Scientist: This site is all loops, with aromatic side chains lying among charged groups and backbone carbonyls. How does a binder cover the greasy parts while satisfying the polar ones? The target is scavenger receptor cysteine-rich type 1 protein M130-like isoform X2, from Durocryptodira.

Target sequence: MKGHLSTLVLWLLLTIQDTAGADELRLADGGSPCAGRVEVKHQDQWGTVCDFDWDMEDAEVVCKQLGCGAAVSAPGWAHFGEGSGPTWLYEVDCGGDKSALWDCSHRGWGVTTCPHSVDTGVVCSVPAELPCLSKGQLLS

Starting 84-residue minibinder: SMSKEEQIKKIKEIIKKAVKKAVEEGFLTPKERKENPEKYEERYEKLIEAVFWYAEQKGYTNISDEELIKIIDEIIEEVFKESQ

Predicted structure:
């Protein structure tokens, strides 16, 4: 009785490849999940976004992507403090209706030496904490 | 290729946006220049570093360092006047 490579094994291999290195977005050092320095996880490493021309259209995409409502402000100049690690994106321009920050126009994922003094941030309209839904308050 | 005059025009546009944002956010203000000059100088130096980095990334090689600093200083004064 000789087995053959099943479609399940092939499906598992394809599934593992599809999930490797998934990009993520977070806000750091703003006191809530909906305010802070913009950080992007790429290739399993958190990094920052550098932009001299960071604006409300860019912040709107970040806030929508995180489920944090509308953008309230788009601070630059490391308003929430300087991050560390790579600068993953620079010259971001979200001129259209995009669902993810990295789908906006930018100079490519990146090897850049942009100073962290120009790290970008956002403040979104949704409050940071939802008292009934904070971590550990799920009814299970 | 981009002439020196075109490079200066483009760098002035981005420096003005960057300085306006710095003033609006309180990163670089006339009040702090008067009241806390050591902190102002630190932030001014960060602005200089960032603009020089940007000029390098864009290949703006026809603007000398001295010219670029002069442009930055002039734009800071312009924006400070507009903010008061």
């Amino acid at each position: 009785m000789k087995g053959h490579l099943s479609t399940l094994v092939l499906w598992l291999l394809l599934t593992i490849q599809d999930t490797a290195g998934a990009d993520e977005l977070r806000l750091a050092d703003g006191g809530s999940p909906c305010a802070g320095r913009v950080e992007v996880k790429h290739q399993d490493q958190w990094g920052t976004v550098c932009d001299f021309d960071w604006d409300m259209e860019d912040a709107e995409v970040v806030c929508k992507q995180l489920g944090c409502g509308a953008a309230v402000s788009a601070p630059g100049w490391a308003h929430f403090g300087e991050g560390s690690g790579p600068t993953w994106l620079y010259e971001v321009d979200c001129g259209g209706d995009k669902s993810a920050l990295w789908d906006c126009s930018h100079r490519g994922w990146g090897v850049t030496t942009c100073p962290h003094s120009v790290d970008t941030g956002v403040v979104c309209s949704v409050p940071a904490e939802l008292p009934c839904l904070s971590k550990g308050q799920l009814l299970s | 290729s981009m002439s020196k005059e075109e490079q200066i025009k483009k760098i002035k546009e981005i420096i003005k946006k960057a300085v306006k944002k710095a003033v609006e956010e309180g990163f670089l203000t006339p009040k702090e220049r008067k009241e806390n000059p050591e902190k102002y100088e630190e932030r001014y130096e960060k602005l200089i570093e960032a603009v020089f980095w940007y000029a390098e990334q864009k290949g703006y090689t026809n603007i000398s360092d001295e010219e670029l600093i002069k442009i930055i200083d002039e734009i800071i004064e312009e924006v400070f006047k507009e903010s008061q």

Colleague: It approaches mainly with its first and third helices. Every structure and change in binding we discuss is predicted, not measured.

Scientist: Tell me whether changing the binder's alanine 22 to isoleucine, tryptophan 53 to glutamine and lysine 58 to tyrosine affects binding.

Colleague: It seems to: predicted binding weakens greatly, with no reliable pose. Originally, Ala22 touches target Trp77, Trp53 lies against target Tyr90 and Thr113 through Pro115, and Lys58 pairs with target Glu91. Losing the broad indole ring may contribute.

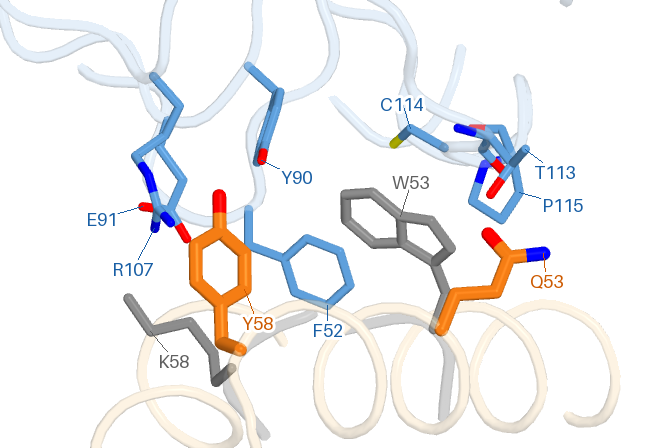
Tryptophan 53 to glutamine and lysine 58 to tyrosine, overlaid on the earlier pose near target Tyr90 and Glu91, with old side chains gray, new ones orange and target residues blue. Here and below, any dashes link polar atoms that lie close in one sampled model; the discussion ignores those that don't recur across predictions.

Scientist: What should I expect from glutamate 25 to asparagine, phenylalanine 27 to tyrosine and alanine 50 to valine?

Colleague: Little predicted effect, so the start remains the running best. Asn25 keeps the hydrogen bond to target Gly76's backbone, and Tyr27 still meets target Trp77. Val50 adds target Pro115 and Val118, perhaps offset by binder Lys46 losing its salt bridge to target Glu82.

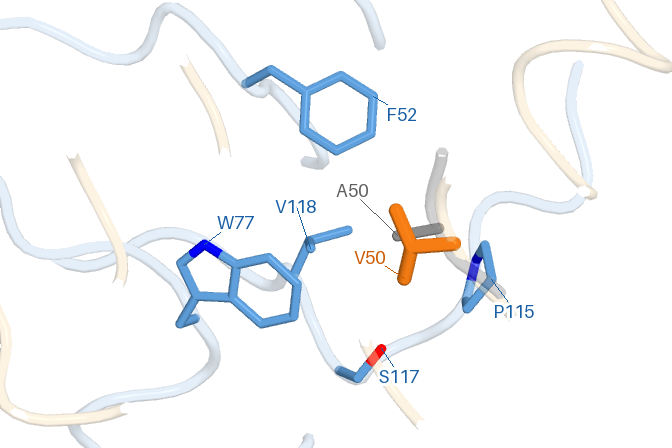
Alanine 50 to valine, near target Phe52, Trp77 and Val118.

Scientist: Classify binding after isoleucine 14 to phenylalanine, alanine 50 to arginine and lysine 58 to arginine.

Colleague: Greatly decreased, in the prediction. Arg50 gains a salt bridge to target Asp51, but Arg58 lacks the one to target Glu91, and binder Ala18 loses target Phe52 and Trp77. A long, charged side chain between those rings may displace helix 1.

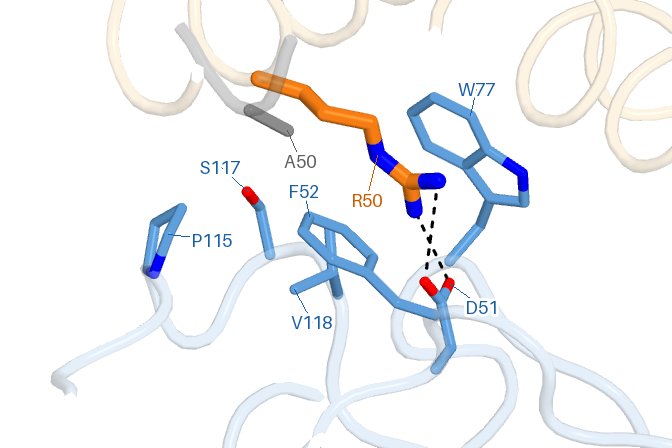
Alanine 50 to arginine, near target Asp51, Phe52 and Trp77.

Scientist: Do glutamate 25 to aspartate and glutamine 57 to methionine affect binding?

Colleague: They seem to: predicted binding improves, and this mutant becomes the running best. The shorter Asp25 keeps the hydrogen bond to target Gly76. Met57 rests against target Tyr90, which glutamine only grazed, plausibly covering that ring better, though either substitution could be responsible.

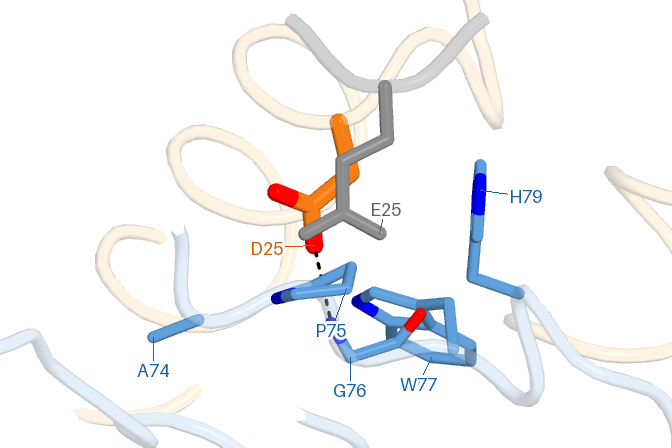
Glutamate 25 to aspartate, near target Pro75 and Gly76.

Scientist: What is expected from alanine 22 to leucine with leucine 47 to glutamate?

Colleague: Binding is expected to diminish sharply. Both positions still touch target Trp77, but binder Ala18 loses its backbone hydrogen bond to that residue. Extra bulk and charge around the ring probably disturb the fit, despite new hydrogen bonds elsewhere.

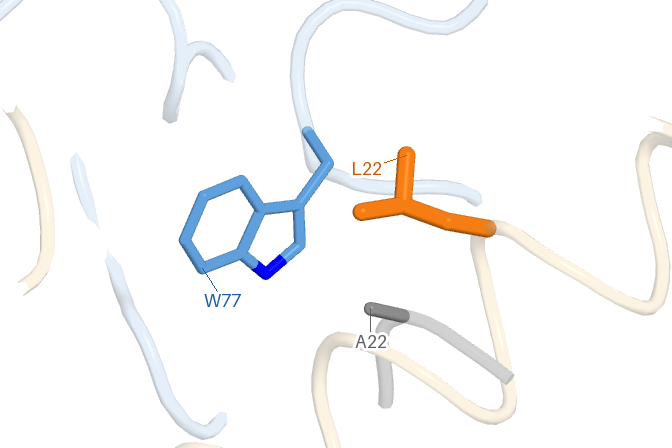
Alanine 22 to leucine, beside target Trp77.

Scientist: How would you classify aspartate 25 to methionine with lysine 46 to tyrosine?

Colleague: Predicted binding is greatly decreased, and the pose is uncertain. Methionine is a poor replacement for aspartate's hydrogen bonding to target Gly76, and tyrosine cannot form lysine's salt bridge to target Glu82. Either loss might matter.

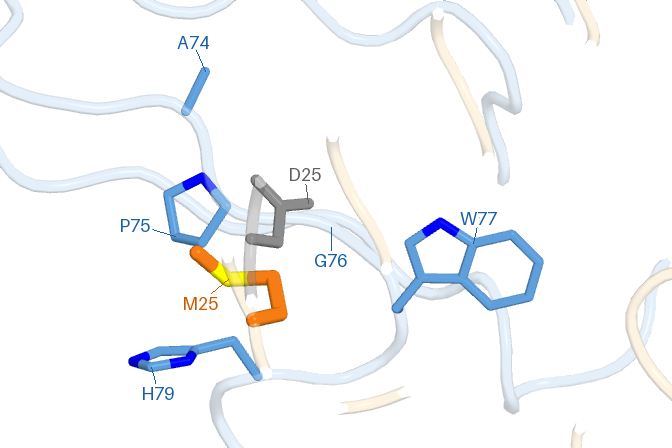
Aspartate 25 to methionine, near target Pro75 and Gly76.

Scientist: Tell me whether alanine 18 to valine with aspartate 25 to glutamate affects binding.

Colleague: It seems to: modelled binding weakens. Val18 keeps alanine's contacts with target Phe52 and Trp77, and Glu25 still bonds to target Gly76, so the contacts don't explain the decline.

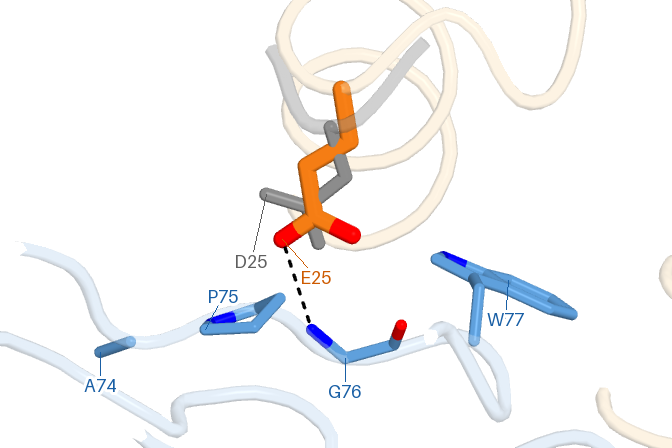
Aspartate 25 to glutamate, near target Pro75 and Gly76.

Scientist: What is the expected effect of leucine 47 to phenylalanine, alanine 50 to lysine and lysine 58 to arginine?

Colleague: Much weaker binding is expected, without a dependable pose. Binder Leu47 and Ala50 both adjoin target Trp77, where added bulk combined with a buried charge may be costly.

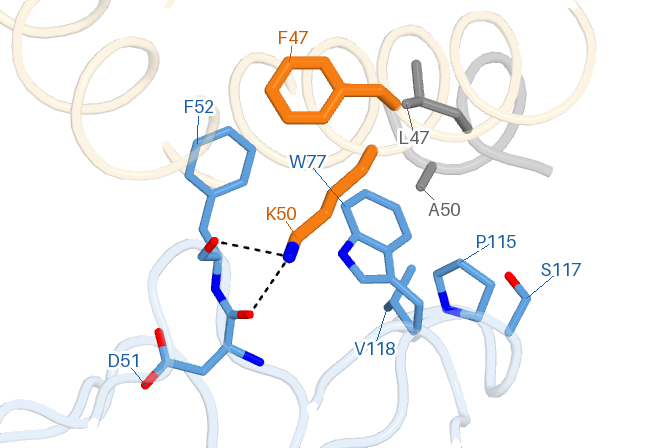
Alanine 50 to lysine and leucine 47 to phenylalanine, near target Phe52 and Trp77.

Scientist: Classify aspartate 25 to serine, phenylalanine 27 to methionine and leucine 47 to tyrosine.

Colleague: Computed binding is sharply decreased. Ser25 loses the hydrogen bond to target Gly76, and Met27 trades target Trp77 for His79. Although binder Tyr47 still touches that tryptophan, the grip on its loop appears looser.

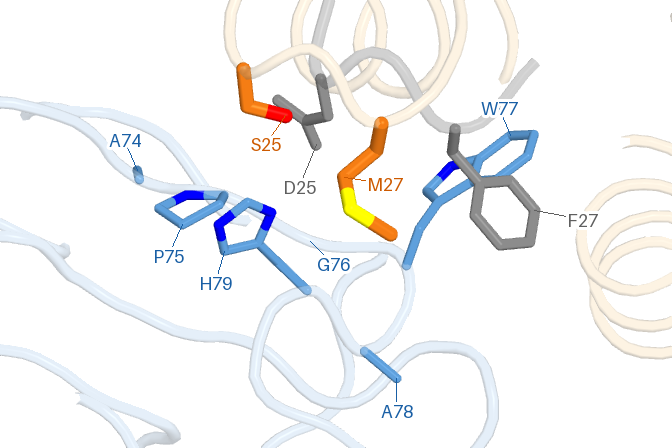
Aspartate 25 to serine and phenylalanine 27 to methionine, near target Gly76, Trp77 and His79.

Scientist: Do lysine 21 to arginine, tyrosine 54 to arginine and isoleucine 72 to valine alter binding?

Colleague: Apparently: predicted binding weakens greatly. Arg21 keeps lysine's hydrogen bonds to the backbone of target Trp54 and Ala74 but leaves Trp77. Arg54 gives up target Tyr90 and gains salt bridges to Asp53 and Glu91, which may not repay the lost ring contacts. Position 72 makes no lasting contact either way.

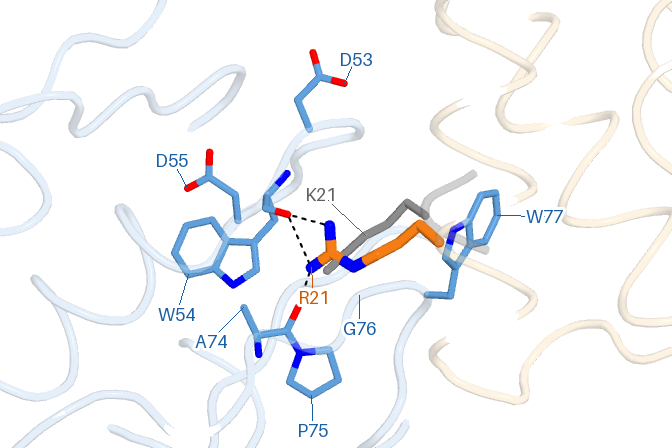
Lysine 21 to arginine, near target Trp54, Ala74 and Trp77.

Scientist: What should lysine 17 to arginine with lysine 21 to serine do?

Colleague: The pair is expected to diminish binding greatly. Arg17 preserves the salt bridge to target Asp53. Ser21 loses lysine's hydrogen bonds and scarcely reaches target Trp77, making it the likelier cause.

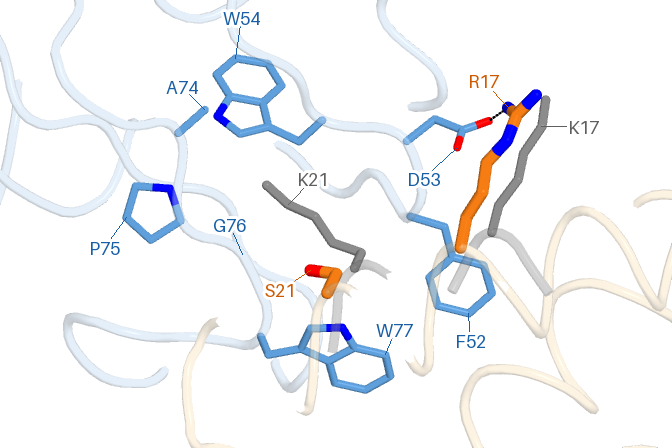
Lysine 21 to serine and lysine 17 to arginine, near target Asp53, Trp54 and Trp77.

Scientist: Classify aspartate 25 to glutamate, phenylalanine 27 to leucine and alanine 50 to proline.

Colleague: Predicted binding is greatly decreased. The contacts largely persist, and Pro50 even adds target Pro115 and Val118, so they explain little. Proline lacks a backbone amide hydrogen and may destabilize helix 3.

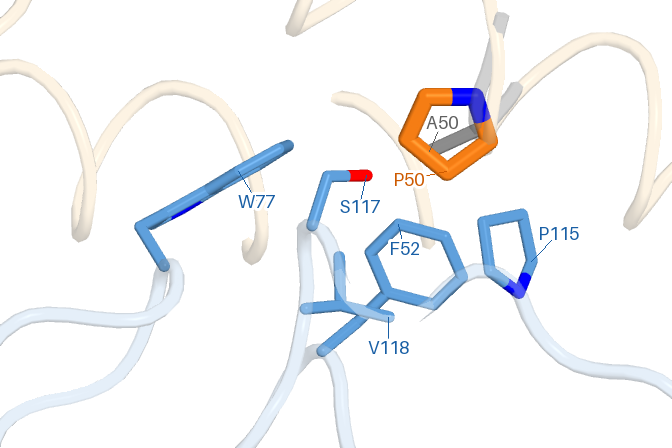
Alanine 50 to proline, near target Phe52, Trp77 and Pro115.

Scientist: Tell me whether alanine 22 to glutamate with aspartate 25 to glutamate matters.

Colleague: It seems to: modelled binding falls steeply. Glu22 only brushes target Trp77, Glu25 switches from target Gly76 to His79, and binder Ala18 loses its backbone hydrogen bond. A carboxylate probably suits the spot beside the indole less than alanine's methyl does.

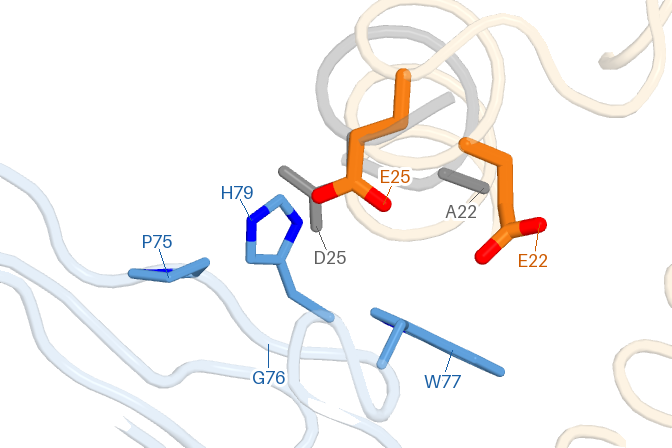
Aspartate 25 to glutamate and alanine 22 to glutamate, near target Trp77 and His79, with the old binder overlaid on the new pose.

Scientist: What do you expect of lysine 21 to arginine, phenylalanine 27 to tyrosine and alanine 50 to serine?

Colleague: Binding is expected to diminish greatly. Arg21 again loses target Trp77, while Tyr27 retains it. Ser50 gains a hydrogen bond to target Ser117 but brings a hydroxyl beside aromatic rings. Arginine is a recurring suspect, though it isn't isolated.

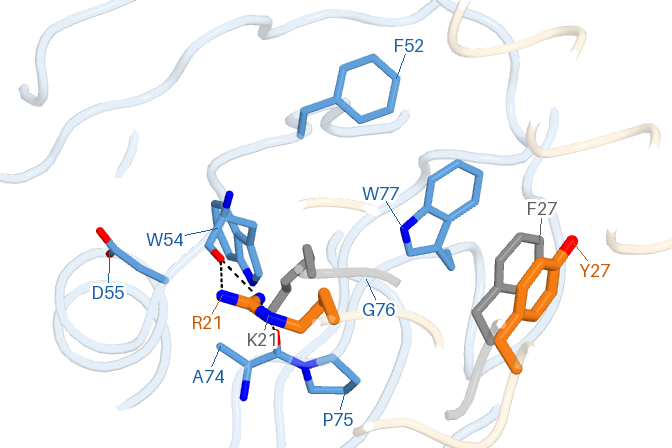
Lysine 21 to arginine and phenylalanine 27 to tyrosine, near target Trp54, Ala74 and Trp77.

Scientist: Is binding increased, decreased or unchanged by alanine 50 to tyrosine with lysine 58 to glutamate?

Colleague: About unchanged, by prediction, so neither is kept. Tyr50 retains target Phe52 and Trp77 and adds Val118, so a large residue can fit. Glu58 turns a like-charge encounter with target Arg107 into a salt bridge. Binder Tyr54 loses target Phe52, possibly cancelling those gains.

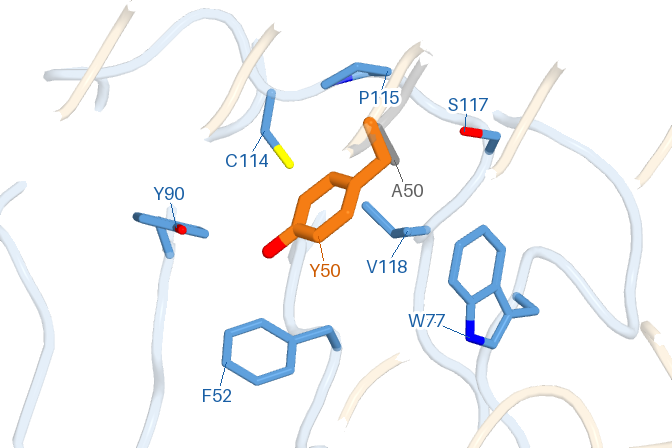
Alanine 50 to tyrosine, near target Phe52, Trp77 and Val118.

Scientist: Does lysine 21 to serine with tryptophan 53 to isoleucine affect binding?

Colleague: It seems to: predicted binding is far weaker. Ser21 again forfeits the bonds to the target backbone, and Ile53 retains only target Pro115 from tryptophan's broad footprint. Both helices probably lose an anchor.

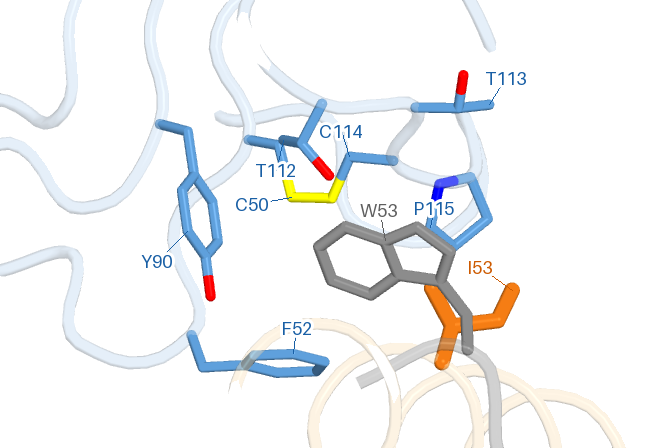
Tryptophan 53 to isoleucine, near target Tyr90, Thr113 and Pro115.

Scientist: What is expected from aspartate 25 to threonine, methionine 57 to tryptophan and lysine 58 to alanine?

Colleague: They are expected to enhance binding, and this mutant becomes the running best. Thr25 keeps the bond to target Gly76 and adds contact with His79. Trp57 extends from target Tyr90 to Arg107 and Thr112, while Ala58 removes a positive charge near that arginine. Any of these could contribute.

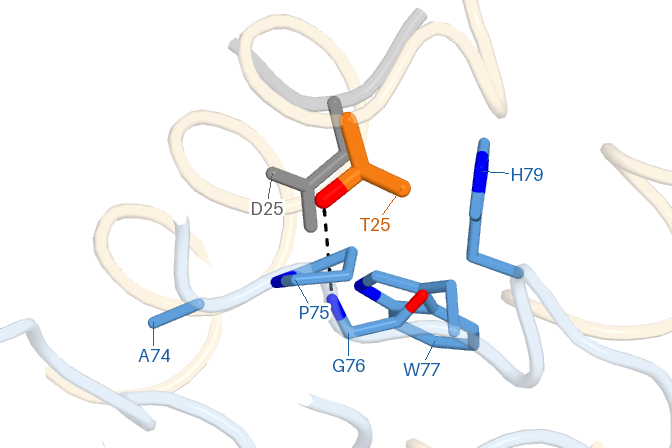
Aspartate 25 to threonine, near target Pro75, Gly76 and His79.

Scientist: Classify lysine 21 to leucine with leucine 47 to tyrosine.

Colleague: Predicted binding is greatly decreased, with no trustworthy pose. Leucine lacks the amino group that bonds to target Trp54 and Ala74, and Tyr47 might crowd target Trp77.

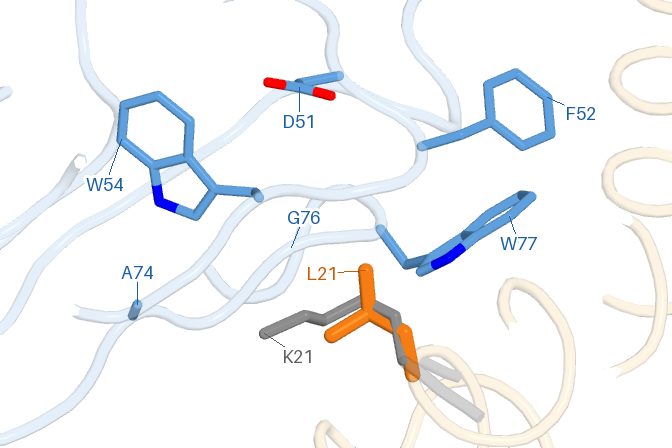
Lysine 21 to leucine, near target Trp54, Ala74 and Trp77.

Scientist: Which design is best overall?

Colleague: The one carrying Thr25, Trp57 and Ala58, which is predicted to bind far better than the start and has a confidently modelled interface.

Its sequence: SMSKEEQIKKIKEIIKKAVKKAVETGFLTPKERKENPEKYEERYEKLIEAVFWYAEWAGYTNISDEELIKIIDEIIEEVFKESQ

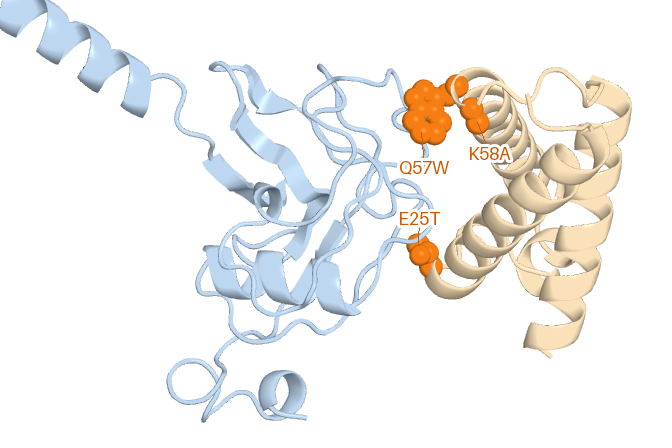
The final complex, with the target pale blue, the binder pale orange and side chains that differ from the start as orange spheres.

Scientist: So what does this target want from a binder?

Colleague: The predictions favor a nonpolar cradle for target Phe52 and Trp77, built from binder Ala18, Ala22, Phe27, Leu47, Ala50 and Tyr54. On helix 1, they favor Lys21 reaching the target backbone, a short hydrogen-bonding residue such as threonine or aspartate at 25, and Lys17 facing target Asp53. On helix 3, they favor broad aromatics at 53 and 57 around target Tyr90, Lys46 facing target Glu82, and perhaps no positive charge at 58.

Because the substitutions come in groups, each preference is an inference. In the binder, the predictions argue against replacing Lys21 or Trp53, enlarging Ala18 or Ala22, putting charges or aromatics at 47, and placing positive charge or proline at 50, where valine and tyrosine appear tolerated.